# Editing a nanobody against serine 3-dehydrogenase

The target is serine 3-dehydrogenase: MSTVISSTPLTGRIAVVTGASSGIGEATAFRLATLGATVVAAARRADKLDALAARITAGGGTALALPLDVTDRLAVNAAAEHIAEQFGPVDLVFNNAGVQLVSPIEDVKFDDWQQQIDLNITGVMNVIGAFVPQLIDSAARGKPADLITTSSIAATRVLEKFSVYSGTKAYVSQLTRLLRVELGRKMVRVSTVEPGMVDTELPDHVTDPDASRLMADLINDIDVLTAADVAETVAYIAAVPRHVNLTEITILPTQQAI

The starting nanobody, numbered sequentially along its chain, is: QVQLQESGGGLVQAGGSLRLSCTTSGFTFRFTPDSWFRQAPGEEREFVGAINSNGKDADYADSVKGRFTISRDNAKNTFYLQMNSLKTEDTAVYYCAKRPSFIRLKDGENMYYWGQGTQVTVSS

Predicted structure:
Amino acid sequence: MSTVISSTPLTGRIAVVTGASSGIGEATAFRLATLGATVVAAARRADKLDALAARITAGGGTALALPLDVTDRLAVNAAAEHIAEQFGPVDLVFNNAGVQLVSPIEDVKFDDWQQQIDLNITGVMNVIGAFVPQLIDSAARGKPADLITTSSIAATRVLEKFSVYSGTKAYVSQLTRLLRVELGRKMVRVSTVEPGMVDTELPDHVTDPDASRLMADLINDIDVLTAADVAETVAYIAAVPRHVNLTEITILPTQQAI
Amino acid sequence: QVQLQESGGGLVQAGGSLRLSCTTSGFTFRFTPDSWFRQAPGEEREFVGAINSNGKDADYADSVKGRFTISRDNAKNTFYLQMNSLKTEDTAVYYCAKRPSFIRLKDGENMYYWGQGTQVTVSS
């Protein structure tokens, strides 16, 4: 006979997940809702979000599908007000939206560079600016409060052709370290999750044929992470006792040396 | 039934000022931004600016920054466009608009509820 204290350790949490229409974001939104959180699933593709919200509701969870472009600061601020009005202050932000567009620097793909800067930096900052006041408010009310951001092993590893992407993830990782100093004193936990190779849609957006082939070969050669593997780590970060902050978590396939 | 109605257009000399109003009714999505657009003859409709329901967060096209200000009066379901230092290039039909979602699609016309427009003419 097991004593069930809680099979839903996130009951009462109000979570926003960006990039929720696929990959890590989708898996994490689903997992957090399974553990009892109310989940606002934010991404651009309304049809994908509706399908995700339906899966969550069918399993007894609570979700809001929220079509949102995180690069639109005015819309992100408006969405944060809407969420707070409907559910109260957000206490868990999974800042996960991002894009990977790798190529040799001499190809001079300015639009790809700008898109990565816009989404992986500006979009991340817009979400922080809109929700950090609510996280502080939730913490002041005695709740756990979390800002969890998807970085990458690319933030610290030297990967040929990943220059702009790696720079954007290094930005996120260093920003998070400094935000932890500011927000930790206010009982807001600040974390990065730094995955290695994950079987997601990101390789499908790579335009450089040599980089695309290399990534495909790696996926076929080793047991890469699933989006669910990363989602479990995010859920664990949120579920630990309020005074415990898992600050930087690197997750690799066992077979991935570097 | 969602309705938007502009008022306050007219003729004004260059360097002058004009204030447009947009009265809204019948919508249930009050948190999405309220917007102004304009369309000069033979041109596409262009974004002028937007304001959130809180009345504090606003964004403007580069061509009007510093000269135009959007504000709102939630008690009257009205938002405004204050246009100062007007130029002949500001001559256009001005539309108020409200979107039902937080996503801005590439073609703003199909995602918005639109007013009928009000003519602003700036003479030299």
């Amino acid at each position: 006979m097991s004593t069930v204290i809680s099979s839903t350790p996130l009951t009462g949490r109000i979570a926003v997940v960006t990039g929720a229409s696929s990959g890590i974001g989708e898996a994490t939104a689903f997992r957090l809702a399974t553990l009892g959180a109310t989940v606002v699933a934010a991404a651009r593709r309304a049809d994908k979000l509706d399908a995700l919200a339906a899966r969550i509701t069918a399993g007894g969870g609570t979700a809001l599908a929220l079509p949102l472009d995180v690069t639109d600061r005015l819309a992100v601020n408006a969405a944060a007000e809407h969420i707070a009005e409907q559910f109260g202050p957000v206490d868990l932000v999974f800042n996960n939206a991002g894009v990977q567009l790798v190529s040799p620097i001499e190809d001079v793909k300015f639009d790809d560079w700008q898109q990565q800067i816009d989404l992986n930096i500006t979009g991340v900052m817009n979400v922080i600016g809109a929700f950090v006041p609510q996280l502080i408010d939730s913490a002041a009310r005695g709740k756990p409060a979390d800002l969890i951001t998807t970085s990458s092993i690319a933030a610290t590893r030297v990967l040929e052709k990943f220059s702009v992407y790696s720079g954007t993830k290094a930005y996120v990782s260093q920003l998070t370290r400094l935000l932890r100093v500011e927000l930790g004193r206010k009982m807001v936990r600040v974390s990065t999750v730094e995955p290695g190779m994950v079987d997601t849609e990101l390789p499908d957006h790579v335009t450089d044929p040599d980089a695309s082939r290399l990534m495909a070969d790696l996926i076929n050669d080793i047991d890469v992470l699933t989006a669910a593997d990363v989602a479990e780590t995010v859920a664990y970060i949120a579920a630990v006792p309020r005074h415990v902050n898992l600050t930087e978590i690197t997750i690799l396939p066992t077979q991935q040396a570097i | 039934q969602v309705q938007l109605q502009e008022s306050g257009g007219g003729l004004v000399q260059a360097g002058g000022s004009l204030r447009l109003s947009c009265t809204t009714s019948g919508f249930t999505f009050r948190f999405t931004p309220d917007s102004w657009f304009r369309q000069a003859p033979g041109e596409e409709r262009e974004f002028v600016g937007a304001i959130n329901s809180n009345g504090k967060d606003a964004d403007y096209a580069d061509s009007v920054k510093g000269r135009f200000t959007i504000s709102r009066d939630n008690a009257k379901n009205t938002f405004y466009l204050q246009m100062n230092s007007l130029k002949t290039e500001d001559t256009a039909v001005y539309y108020c608009a409200k979107r039902p979602s937080f996503i801005r699609l590439k073609d703003g016309e199909n995602m918005y509820y639109w007013g009928q427009g009000t003519q602003v003419t700036v003479s030299s």

All structures and effects on binding described here come from computational prediction, not from measurement.

## Step 1: P33I

P33I, in CDR1, is strongly favored by the calculation and gives the new incumbent, the design on which further edits are made. Pro33 and Ile33 both rest against target Leu74, but isoleucine offers more nonpolar surface and frees the backbone from proline's ring, either of which may help.

The interface also shifts elsewhere. Binder Arg104 gains a salt bridge to target Asp50 and packing against Ala46 and Pro67, while binder Phe31 loses its packing with Glu85, and binder Asn52 with Leu74 and Ala78.

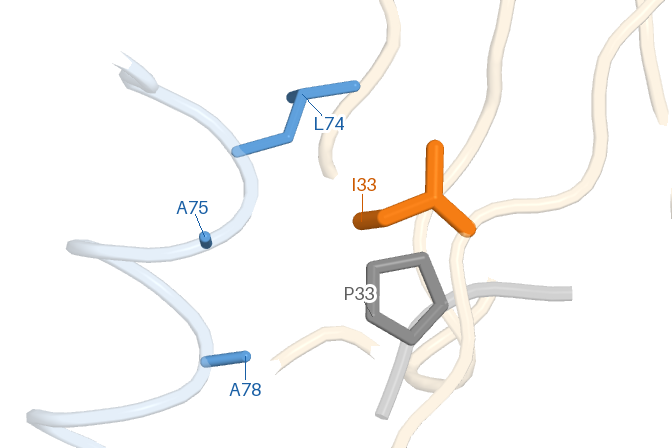
P33I, with the old side chain in gray, the new one in orange, and target Leu74, Ala75 and Ala78 in blue. Dashes in these pictures mark polar contacts in a single prediction; the description keeps to bonds found in a majority of the models.

## Step 2: R30M

With R30M in CDR1, predicted binding is weaker, so Arg30 stays. The arginine forms a salt bridge with target Glu85, whereas neutral methionine finds no lasting partner. Losing the charge pair is the likely cost, although binder Arg104 also slips off target Ala46.

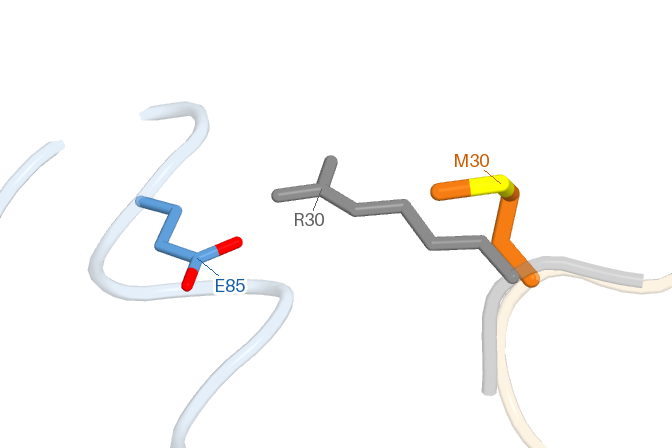
R30M beside target Glu85.

## Step 3: N54S

The CDR2 edit N54S is computed to be very unfavorable and is dropped. Asn54 only grazes target Glu81, and serine makes a hydrogen bond to it. However, binder Phe31 stops packing against that glutamate, and binder Asp57 now lies near it. Lost packing and repulsion between carboxylates may outweigh the new bond.

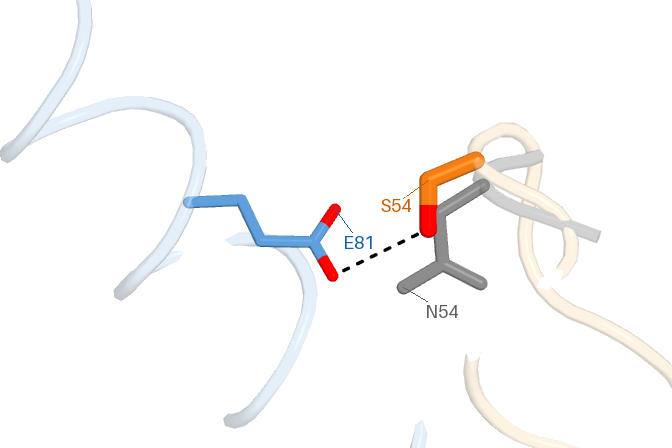
N54S beside target Glu81.

## Step 4: F102P

F102P, in CDR3, is predicted to destabilize the complex greatly, and the incumbent stands. Phe102 covers a largely nonpolar target patch formed by Leu66, Leu68, Ala78, Ala79 and His82. With proline, the nanobody cannot be placed reliably. Proline removes the broad aromatic surface and constrains the loop, and either could be responsible.

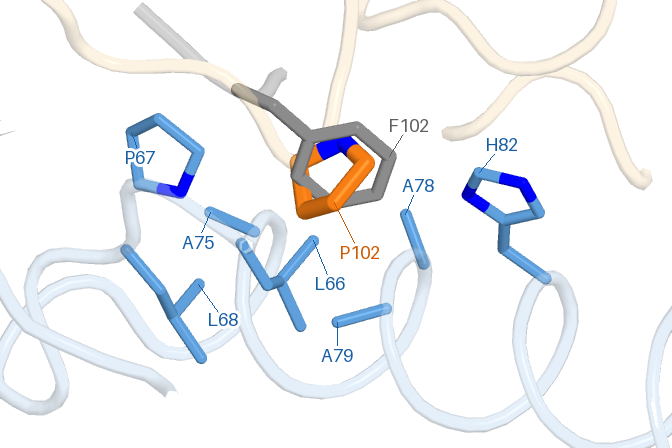
F102P among target Leu66, Leu68, Ala78, Ala79 and His82.

## Step 5: F31I, I51M and F102V

Combining F31I in CDR1, I51M in CDR2 and F102V in CDR3 makes the modelled interaction much weaker, and none is kept. Ile31 packs against target Ala78 and His82, where Phe31 meets Glu81 and His82. Binder position 51 only brushes target Leu74 with either side chain.

Val102 gives up the phenylalanine's patch and scarcely reaches target Leu66 and Pro67. Nearby, binder Ile103 gains a backbone hydrogen bond to Pro67, but binder Arg104 loses its salt bridge. The smaller residue at 102 is a plausible cause, though the edits are not separated.

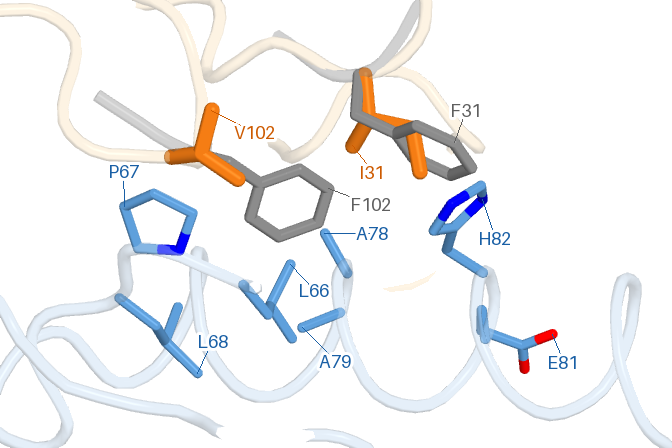
F102V and F31I with target Leu66, Pro67, Ala78, Glu81 and His82.

## Step 6: F102Q

The calculation strongly disfavors F102Q, so Phe102 remains in CDR3. Of the target patch under the ring, glutamine holds only Leu66. Binder Ile103 gains contacts with target Arg44 and Pro67, while binder Arg104 loses Ala46, Asp50 and Pro67. A flexible, polar side chain seems a poor substitute for a large hydrophobic ring on this surface.

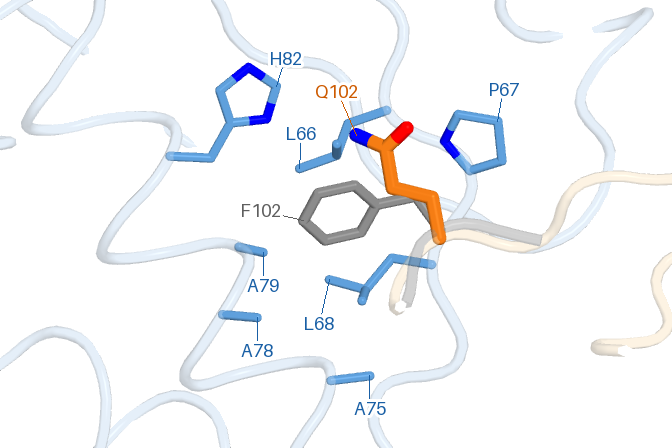
F102Q among target Leu66, Leu68, Ala78, Ala79 and His82.

## Step 7: N52S

Predicted binding is far weaker with N52S in CDR2, which is discarded. Asn52 makes only glancing contact with target Leu74, Asn77 and Ala78 in the incumbent, yet the serine variant has no dependable pose. In the starting design, Asn52 hydrogen-bonds to the Leu74 backbone, so the amide's reach may matter.

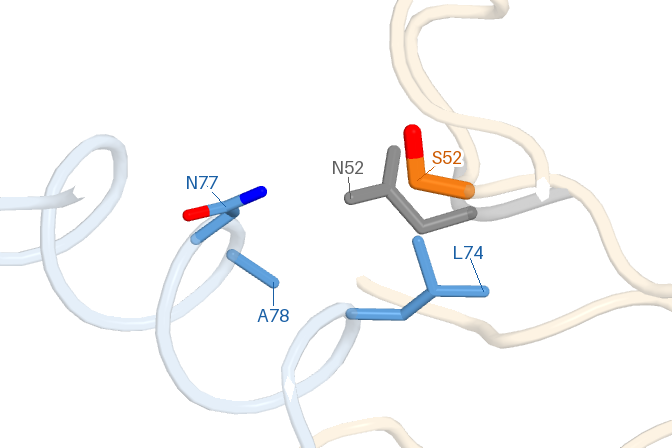
N52S near target Leu74, Asn77 and Ala78.

## Step 8: F31L, D57T and R99N

Together, F31L in CDR1, D57T in CDR2 and R99N in CDR3 are computed to be highly unfavorable, leaving the incumbent unchanged. Beforehand, Phe31 lies against target Glu81 and His82, Asp57 lies against target Asn77, and Arg99 forms a salt bridge with target Asp72. Asparagine cannot supply that positive charge, but the variant's placement is uncertain and no single edit can be blamed.

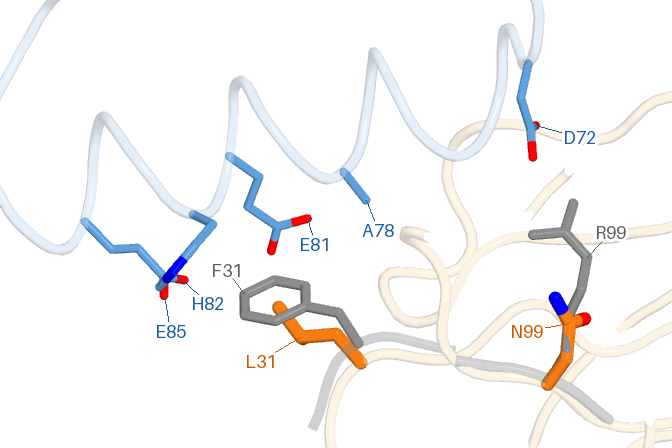
F31L and R99N, laid onto the incumbent's pose, with target Asp72, Glu81 and His82.

## Step 9: D57N

D57N, in CDR2, makes the modelled interaction far weaker and is not retained. Asp57 packs against target Asn77, whereas the asparagine variant yields no trustworthy arrangement. The side chains are nearly the same size, which suggests that the carboxylate matters, though the contacts do not show why.

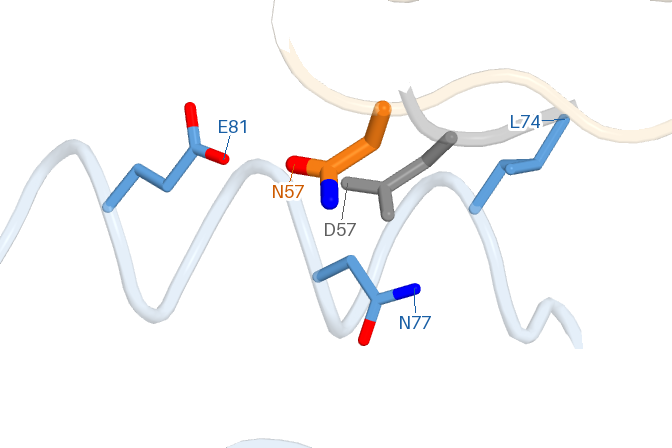
D57N near target Leu74, Asn77 and Glu81.

## Step 10: D57Y, A58Y and L105W

D57Y and A58Y in CDR2, with L105W in CDR3, are predicted to destabilize the complex severely, and all are dropped. In the incumbent, Asp57 meets target Asn77, Ala58 makes a backbone hydrogen bond to target Arg73, and Leu105 skims target Arg44. The variant cannot be positioned with confidence. The bulky rings may crowd the interface, although losing Asp57 could be enough.

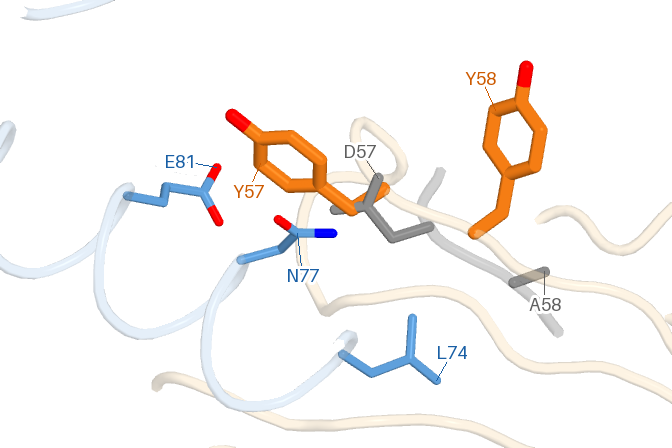
D57Y and A58Y with target Leu74, Asn77 and Glu81.

## Step 11: R104L

With R104L in CDR3, predicted binding is stronger, and the edit joins P33I in the incumbent. Arg104 packs against target Ala46 and Pro67 and forms a salt bridge with Asp50. Leucine instead settles against target Arg44 and Leu68, and binder Asn52 regains its packing with Leu74.

A salt bridge can be worth trading away, since charged groups must shed water to pair. Here leucine may extend the nonpolar contact beside binder Phe102 while removing a positive charge near target Arg44.

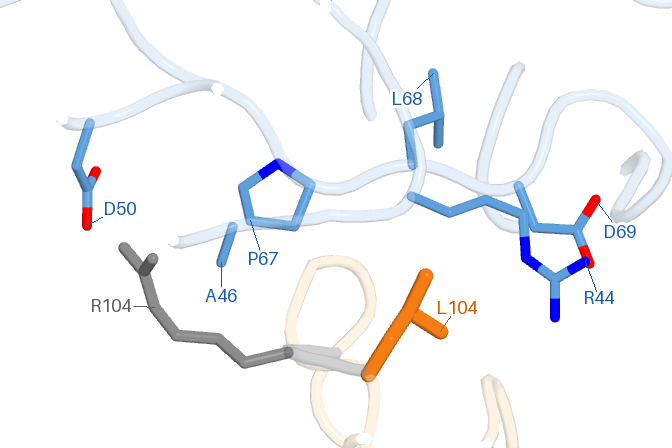
R104L among target Arg44, Ala46, Asp50, Pro67 and Leu68.

## Step 12: D57S

D57S, in CDR2, is strongly disfavored by the calculation, so Asp57 stays. Serine preserves the packing against target Asn77 and adds a hydrogen bond to it, while binder Asn54 engages target Glu81. However, binder Asn52 loses its packing and hydrogen bond with target Leu74, and binder Ile103 replaces Leu104 against target Arg44. Aspartate may help hold the neighboring residues in place.

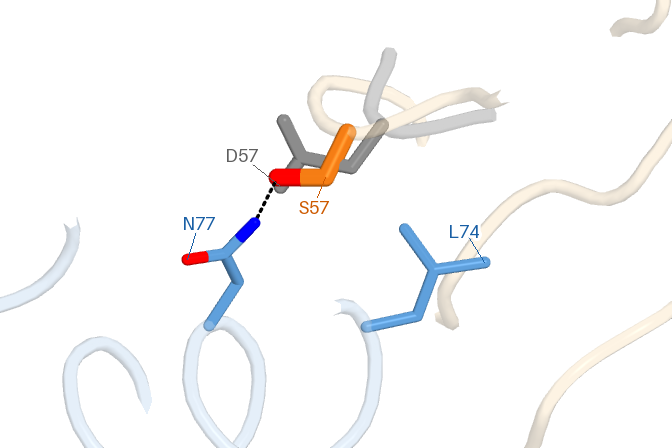
D57S beside target Leu74 and Asn77.

## Step 13: S101R

The modelled interaction gets much weaker with S101R in CDR3, and the incumbent holds. Ser101 lightly touches target Ala75 and Ala78, while the arginine variant has no reliable pose. A long, charged side chain probably finds too little room against these helix alanines, which offer no countercharge.

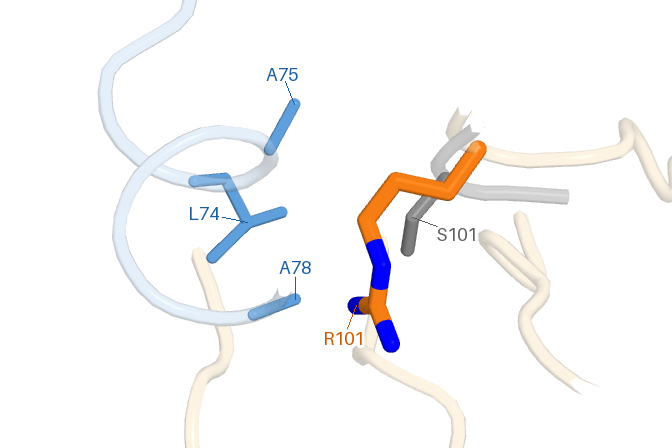
S101R near target Leu74, Ala75 and Ala78.

## Step 14: I51V, D107Y and G108W

I51V in CDR2, together with D107Y and G108W in CDR3, is computed to be very unfavorable, and none is carried forward. Ile51 and Asp107 have only marginal contact with target Leu74 and Arg44, respectively, while Gly108 makes a backbone hydrogen bond to Arg44. How the variant sits is unresolved. Glycine permits backbone shapes that tryptophan resists, so the loop may be distorted, but that edit is not tested alone.

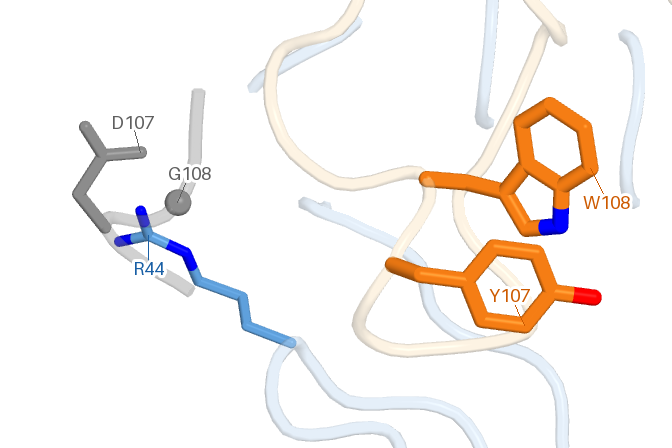
G108W and D107Y, laid onto the incumbent's pose, with target Arg44.

## Step 15: N54S

N54S, now made in the incumbent carrying Leu104, leaves predicted binding far weaker and is dropped again. As in step 3, serine turns a faint contact with target Glu81 into a hydrogen bond, while binder Phe31 loses that residue and binder Asp57 comes near its like charge. This time Asp57 also gains a hydrogen bond to target Asn77, and binder Asn52 loses its bond to the Leu74 backbone. The repeated pattern points to the rearrangement around Glu81 as a likely cost.

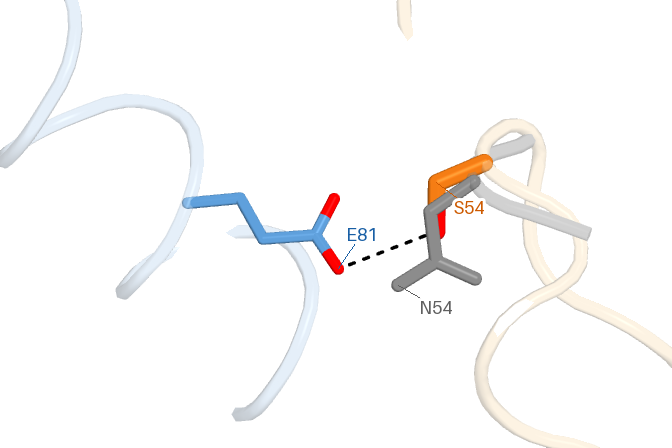
N54S with target Glu81.

## Step 16: A58Q

A58Q, in CDR2, is predicted to destabilize the complex greatly and is set aside. Alanine and glutamine both make the backbone hydrogen bond to target Arg73. Elsewhere, binder Phe102 loses its packing against target Leu68, but the contacts do not readily explain so large an effect.

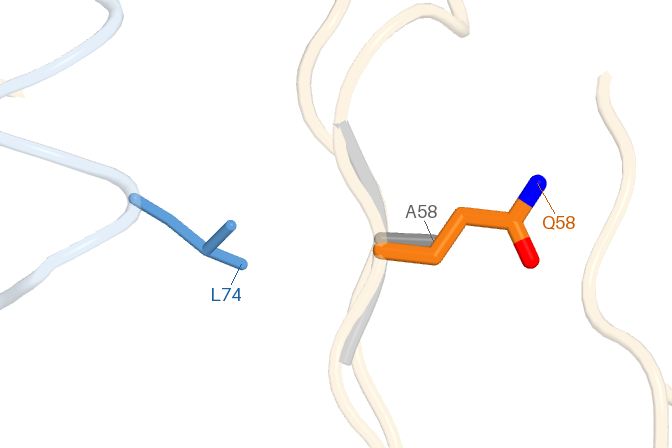
A58Q near target Leu74.

## Step 17: F31Y, A58T and S101A

The combination of F31Y in CDR1, A58T in CDR2 and S101A in CDR3 is favored by the calculation and enters the incumbent. Tyr31 keeps the ring's packing against target Glu81 and His82, adds Ala78, and hydrogen-bonds to Glu85. Thr58 preserves the backbone bond to target Arg73. Ala101 packs against target Ala75, which serine only grazes.

Meanwhile, binder Ile33 loses its packing with target Ala75, and binder Asn52 with Leu74. The tyrosine hydroxyl and the small nonpolar alanine both look suited to their partners, but no edit can be credited individually.

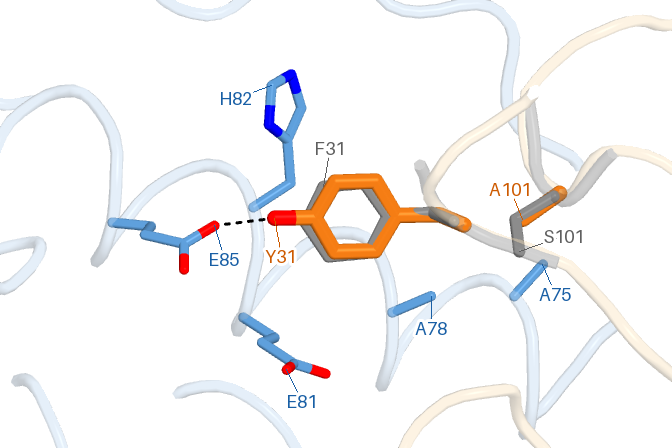
F31Y and S101A with target Ala75, Ala78, Glu81, His82 and Glu85.

## What the predictions favor

The best design overall carries F31Y, P33I, A58T, S101A and R104L. Its interface is modelled confidently, and its predicted binding is far stronger than that of the starting nanobody.

Its sequence is: QVQLQESGGGLVQAGGSLRLSCTTSGFTFRYTIDSWFRQAPGEEREFVGAINSNGKDTDYADSVKGRFTISRDNAKNTFYLQMNSLKTEDTAVYYCAKRPAFILLKDGENMYYWGQGTQVTVSS

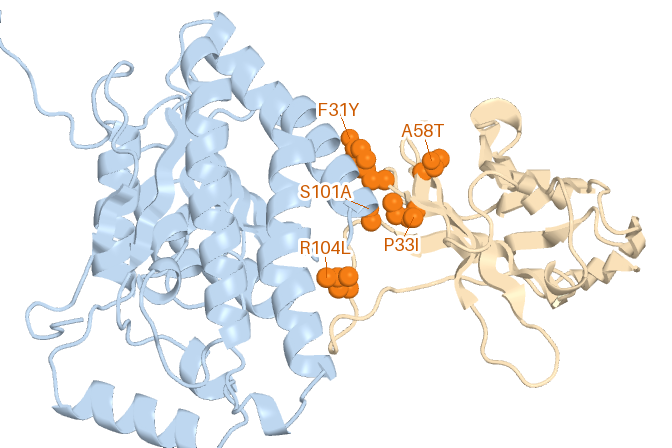
The whole final complex, with the target in pale blue, the binder in pale orange, and side chains that differ from the start as orange spheres.

The predictions favor a binder with a hydrophobic center: aromatic Phe102 over target Leu66, Leu68, Ala78, Ala79 and His82, aliphatic Ile33 on Leu74, and Leu104 against Arg44 and Leu68. A hydrogen-bonding ring at binder position 31, threonine at 58 and alanine at 101 are favored as a set.

Around that center, the preferred design pairs binder Arg30, Arg99 and Asp59 with target Glu85, Asp72 and Arg73, respectively, though only Arg30 is tested alone. It also keeps Asn52, Asn54 and Asp57 in CDR2, where even conservative edits are strongly disfavored.

The predictions argue against replacing the ring at binder position 102, removing the charge at 30 or 57, or placing long side chains at 58 or 101. They also disfavor serine at 54 or 57, where a new hydrogen bond comes with the loss of neighboring contacts.